Engineer: What is the target, and which part of it does the binder face?

Analyst: It is a transglutaminase domain-containing protein from the Patescibacteria group, possibly just one domain. The site combines a helical patch with neighbouring loops. All structures and binding outcomes here are computed, not measured.

Engineer: The target sequence is: MKKNIEQLEKNQPKSQTEINQTVLDFLGNLTITIPQDLTVLKDKILNALESRPYNDKTKEHADSIQWKRTASKIIFDGYIYEGKACSDLAIVFLTLCKAAGVDGRLVKLKSIDGKKTHSIAEVNLNSIWYRIDPSARNSVPCEGALTNESIWGKKFKVWKKGRDVWDLNLSNINDEDKIRKHN

The starting design, a 67-residue minibinder, is: MKLEEWVLEYLAREILRYMEEKGMSLDEAIERVAKEFVDDNFVPNPEERTKEIIEQLKEFVKRKRAQ

The predicted pose of the binder on its target:
Amino acid sequence: MKKNIEQLEKNQPKSQTEINQTVLDFLGNLTITIPQDLTVLKDKILNALESRPYNDKTKEHADSIQWKRTASKIIFDGYIYEGKACSDLAIVFLTLCKAAGVDGRLVKLKSIDGKKTHSIAEVNLNSIWYRIDPSARNSVPCEGALTNESIWGKKFKVWKKGRDVWDLNLSNINDEDKIRKHN
Amino acid sequence: MKLEEWVLEYLAREILRYMEEKGMSLDEAIERVAKEFVDDNFVPNPEERTKEIIEQLKEFVKRKRAQ
């Protein structure tokens, strides 16, 4: 009995980026060998997932699942919430990159005024770091990892980088204050 | 900032989408896509880089129309 429970606990998902058959089936025969392949993957993800509106009718459900789904769960569910999905899309993107043999990490950003957070991906392809926002149709892989010493885009700074948001101790909507309250 | 040809081709698809789906003029769509590119790709010096990307997209469109 105790041994079986410990084995079951070891079999629980430890990361949002765990690869399973759902992830492999979605990846299919797509390979990632040049930067352009990253945009093919991004477009595949954005075209496959339904973008549901985020409004008063959907807010309760959208908030209840924030940062709770693994990549395979998001793919299986087949939807994300508009304007609330940057982490979900980055996690799906990174998991599919990993399944294709490409290492990457999630980059969590905080706006200078402290009011907004955002997530993007960095991937290492052929020993070069590329940044890409998998939630943005116009994003392409740009050479260069974001650094903590710079202000980026719409006045964002890097907060933390990790495998996924669970790796950053973010597991539900109540954890947003961890980002906003700390420098 | 110099964009590679494949990037310009990729962004041109979004320019056409804005023109077809949202009724934007060519110039409006170019400006929108250039601004979105700078924002979405976390490009440093965004105001200066937006102007550079607008010019590159305008030149790309002219070149494709001449072909």

What does the mutation Y10D do?

Analyst: Tyr10, in the binder's first helix, packs against target Thr39, Asp43 and Val140, and hydrogen-bonds to Lys42, Asp43 and the Arg137 backbone. The design ranks lower, and no reliable pose emerges. Aspartate is probably too short to bridge helix and loop, and may repel Asp43.

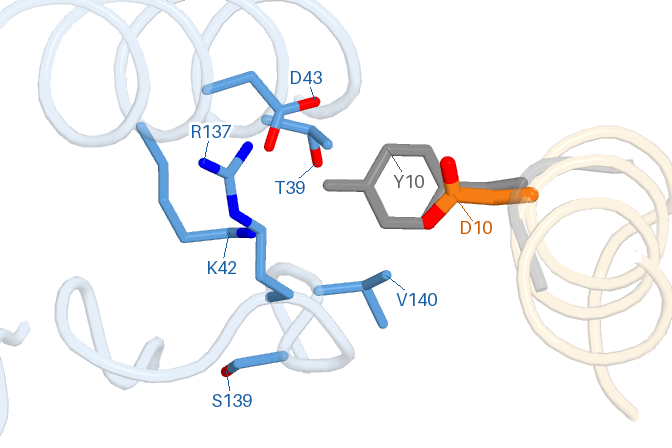
Y10D near target Thr39, Lys42, Asp43 and Val140, with the old side chain gray, the new one orange and target residues blue. In every panel, a dashed line is a polar contact in that particular model; a bond that most other predictions lack is treated as absent in the text.

Engineer: What about F37Y+D40Y, in the second helix?

Analyst: Phe37 rests on target Val140, and Asp40 on Ala136. Computed binding hardly moves. Tyr37 keeps its contact and Tyr40 also reaches Asn138 and Ser139, but binder Asp39 loses its salt bridge to target Lys154. Gains and losses may cancel.

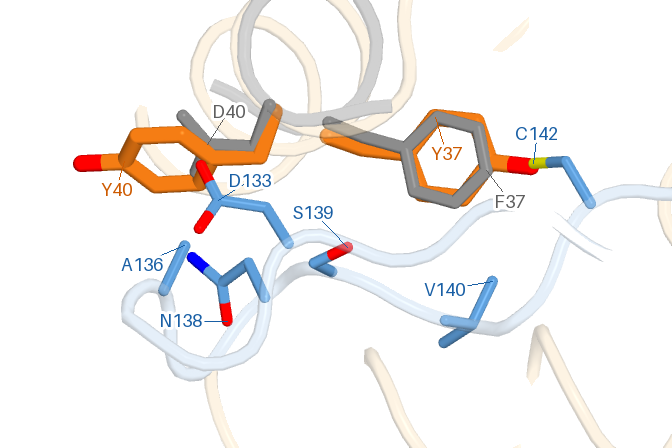
F37Y+D40Y near target Ala136, Asn138, Ser139 and Val140.

Engineer: And E14N, in the first helix?

Analyst: Glu14 lies against target Asn138. The modelled interaction gets much stronger, making this the baseline. Asn14 hydrogen-bonds to Asn138 and the Arg137 backbone. An amide both donates and accepts hydrogen bonds, which likely suits this loop enough to outweigh a lost salt bridge between binder Arg13 and target Asp43.

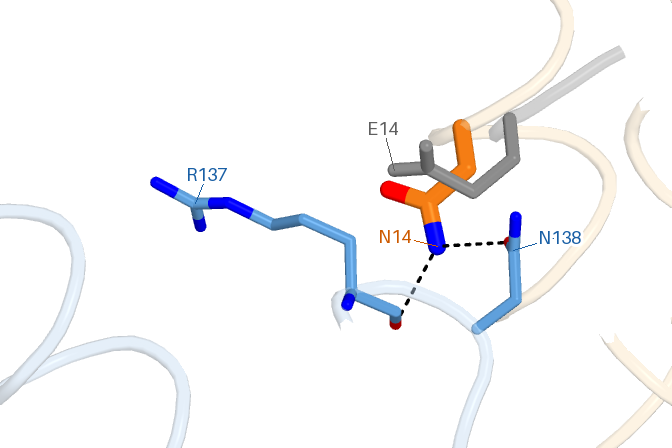
E14N beside target Arg137 and Asn138.

Engineer: How does F37E+P46L fare on that baseline?

Analyst: Phe37 covers target Val140, while Pro46, in the third helix, meets Trp152 and Gly153. Computed binding goes down sharply, so both are discarded. Glu37 only grazes Asn138 and Val140, and Leu46 skims Lys155. Putting charge beside a hydrophobic valine may be costly, though either mutation could be responsible.

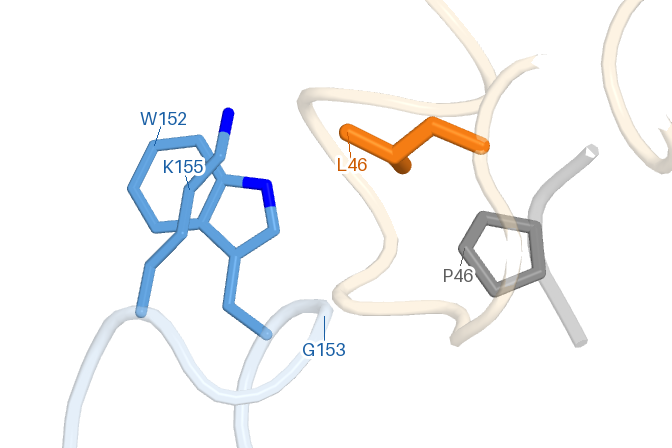
P46L near target Trp152, Gly153 and Lys155.

Engineer: Does the conservative D39E matter?

Analyst: Binder Asp39, in the second helix, now hydrogen-bonds through its backbone to target Lys154. The design ranks about level with the baseline. Glu39 makes no lasting contact, suggesting that bond is dispensable.

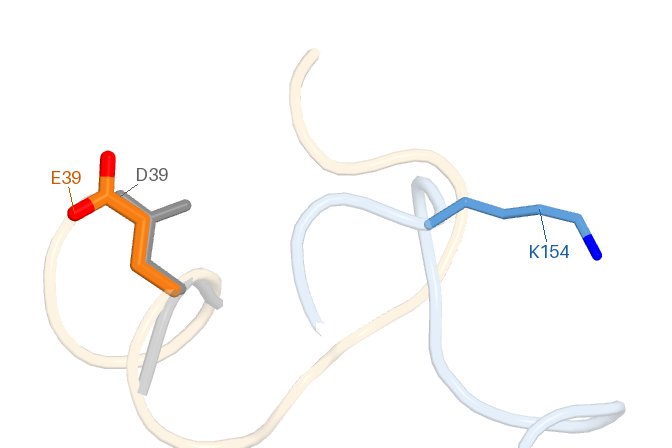
D39E beside target Lys154.

Engineer: What happens with E4K+P46E?

Analyst: Glu4, near the binder's N-terminus, has no stable partner on the target, and Pro46 touches Trp152 and Gly153. The modelled interaction stays much the same. Lys4 remains unengaged, while Glu46 forms a salt bridge with target Lys154. Water may compete with that pairing and limit its value.

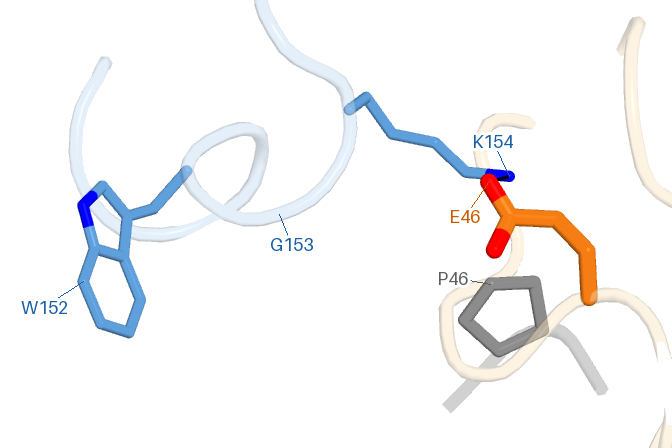
P46E near target Trp152, Gly153 and Lys154.

Engineer: How about D40Q?

Analyst: Binder Asp40 packs against target Ala136, near the similarly charged Asp133. The modelled interface improves, and the mutation joins the baseline. Gln40 keeps Ala136 and extends to Asn138 and Ser139, hydrogen-bonding to both backbones. Its longer polar side chain plausibly fits the loop better.

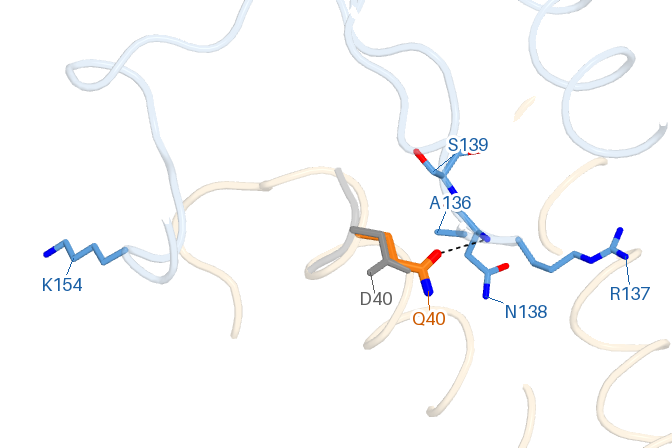
D40Q beside target Ala136, Asn138 and Ser139.

Engineer: What does F42G+V43I do to the loop after the second helix?

Analyst: Phe42 sits against target Leu109, Ile120 and Leu146, and Val43 brushes Trp152. Computed binding goes up, so both carry forward. The ring's packing disappears, but Gly42 makes a backbone-to-backbone hydrogen bond with target Gly153, which Ile43 lightly touches. Glycine's flexibility may allow that approach, though neither mutation can be credited alone.

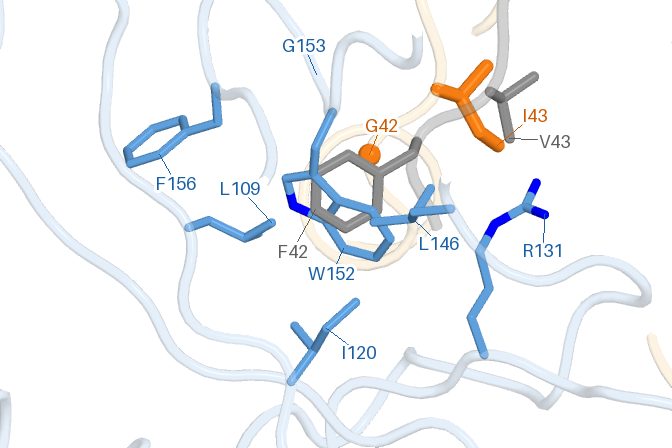
F42G+V43I near target Leu109, Ile120, Leu146, Trp152 and Gly153.

Engineer: Back in the first helix, what of W6Y+L11D?

Analyst: Trp6 spans target Gln36, Thr39, Val140 and Pro141, and Leu11 leans on Asn138. This design ranks far lower. Tyr6 retains only Gln36, Asp11 disengages, and binder Asn14 and Tyr18 each lose a hydrogen bond to the target loop. Reduced nonpolar coverage at either position could explain it.

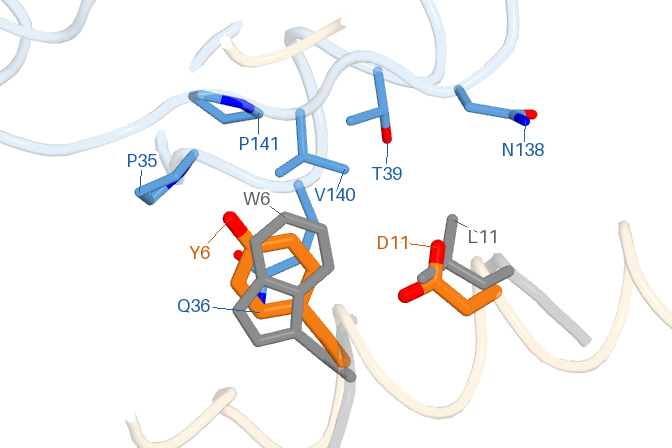
W6Y+L11D near target Gln36, Thr39, Asn138, Val140 and Pro141.

Engineer: What if Q40E restores a negative charge?

Analyst: Binder Gln40 contacts target Ala136 and Asn138, bonding to the latter's backbone. Computed binding is essentially unchanged, and glutamine stays. Glu40 preserves the Ala136 contact and the hydrogen bond, so reach seems more important here than neutrality.

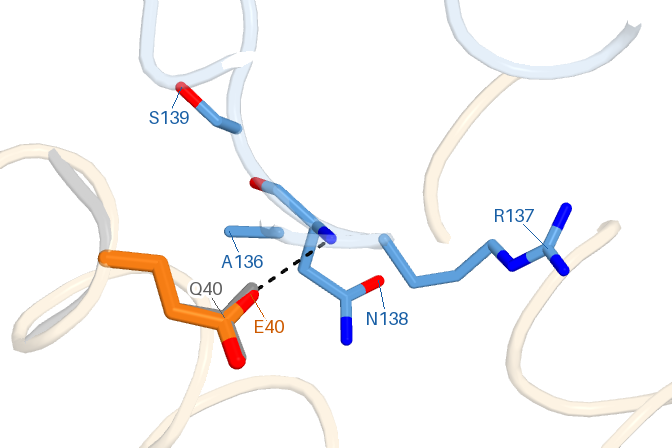
Q40E beside target Ala136 and Asn138.

Engineer: And V33I+I43T?

Analyst: Val33, in the binder's second helix, just reaches target Asn138, and Ile43 just reaches Gly153. The modelled interface deteriorates markedly. Ile33 now packs against Asn138, binder Glu36 stops doing so, and Thr43 has no persistent contact. These small shifts don't explain so large a drop.

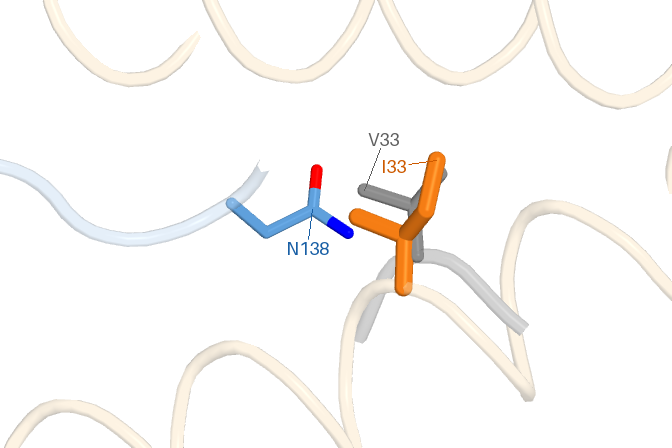
V33I beside target Asn138.

Engineer: What about shortening a second-helix side chain with E36D?

Analyst: Binder Glu36 packs against target Asn138 and hydrogen-bonds to it. The ranking holds steady. Asp36 scarcely reaches Asn138, but binder Phe37 and Gln40 gain contacts with it, perhaps compensating.

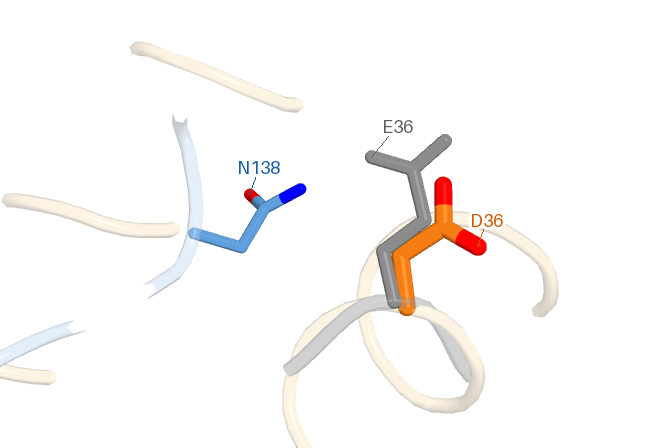
E36D beside target Asn138.

Engineer: How does R17A turn out?

Analyst: Arg17, in the binder's first helix, sits near target Arg137, another positive charge. The modelled interaction is about as strong as before. Ala17 leaves the interface, and binder Asn14 loses its bond to the Arg137 backbone, possibly offsetting any relief from repulsion.

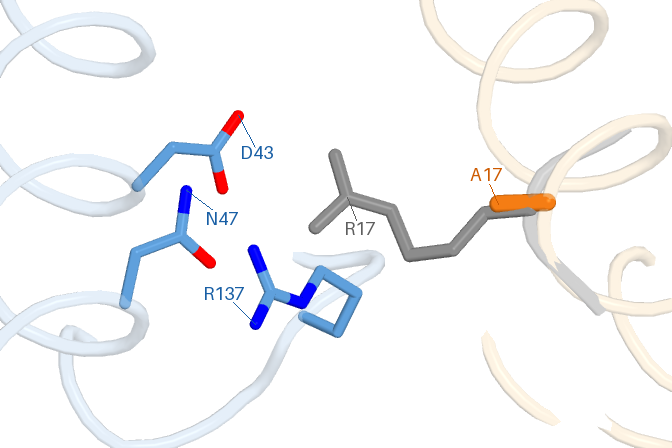
R17A near target Asp43, Asn47 and Arg137.

Engineer: What does N41F do?

Analyst: Asn41, ending the binder's second helix, hydrogen-bonds to target Ser139 and the backbones of Asn138 and Val140, and packs against Ser139 and Cys142. Computed binding goes down steeply. Phe41 contacts Cys142 and Trp152 but cannot make those side-chain bonds, and binder Gln40 and Gly42 lose their bonds to the Asn138 and Gly153 backbones. The small amide apparently anchors this stretch.

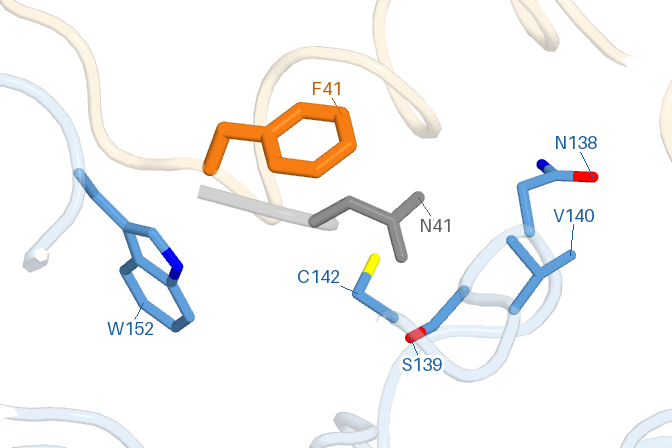
N41F near target Asn138, Ser139, Val140, Cys142 and Trp152.

Engineer: And P46S?

Analyst: Binder Pro46 now rests on target Lys154. The design ranks roughly the same. Ser46 makes only a glancing contact there, so that packing probably contributes little.

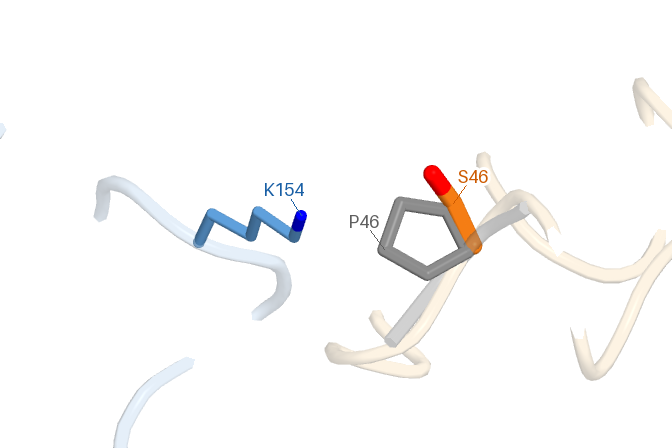
P46S beside target Lys154.

Engineer: What comes of W6R+Q40N?

Analyst: Trp6 covers target Gln36, Thr39, Val140 and Pro141, while Gln40 engages Ala136 and Asn138. The modelled interaction gets much weaker. Arg6 keeps only Gln36. Asn40 holds Ala136 and bonds through its backbone to Ser139, but loses Asn138. Both steep drops involving Trp6 suggest that its broad ring matters, although each includes another mutation.

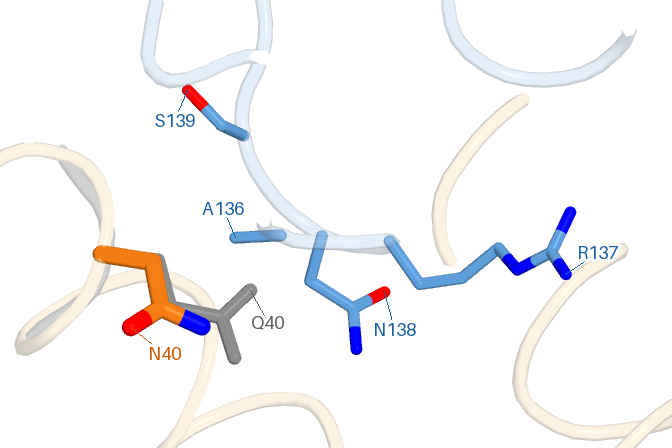
Q40N beside target Ala136, Asn138 and Ser139.

Engineer: Does a longer side chain, P46M, change things?

Analyst: The baseline's Pro46 still lies against target Lys154. Computed binding shows no real change. Met46 makes only slight contact with that lysine, again suggesting a tolerant position.

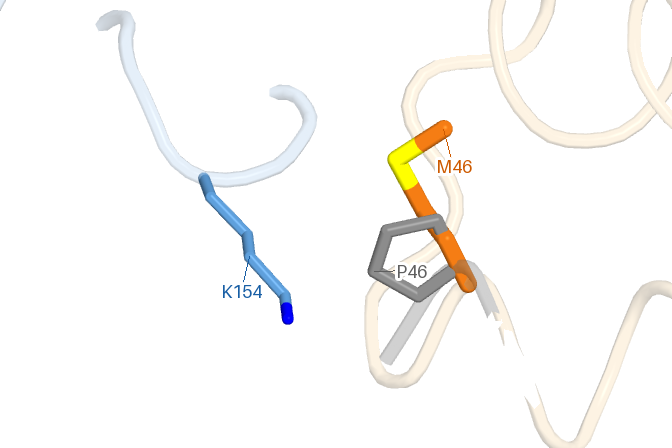
P46M beside target Lys154.

Engineer: Which design is best overall?

Analyst: The one carrying E14N+D40Q+F42G+V43I, which ranks far higher than the start and has a confidently predicted interface. Its sequence is: MKLEEWVLEYLARNILRYMEEKGMSLDEAIERVAKEFVDQNGIPNPEERTKEIIEQLKEFVKRKRAQ

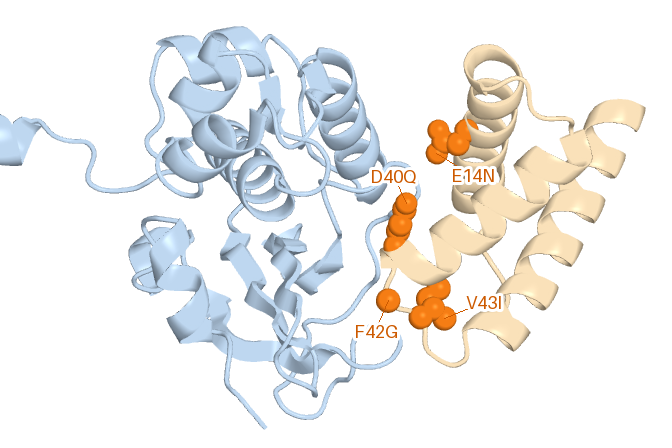
The final complex, with the target pale blue, the binder pale orange and side chains that differ from the start as orange spheres.

Engineer: So what does this target want from a binder?

Analyst: The predictions favor well-placed hydrogen bonds to the target loop from Ala136 to Val140. On the binder, that means asparagine at 14 and 41, and glutamine or glutamate at 40. They also favor aromatics around target Val140: Tyr10, which ties the target's helix to its loop, and probably Trp6 and a ring at 37. Gly42 with Ile43 is favored as a pair, alongside target Gly153.

Binder positions 17, 36, 39 and 46 look more forgiving, and a salt bridge to target Lys154 brings no evident predicted gain. The predictions argue against aspartate at 10 and phenylalanine at 41. Less certainly, since these mutations come in pairs, they argue against replacing Trp6, putting acids at 11 or 37, and combining Ile33 with Thr43.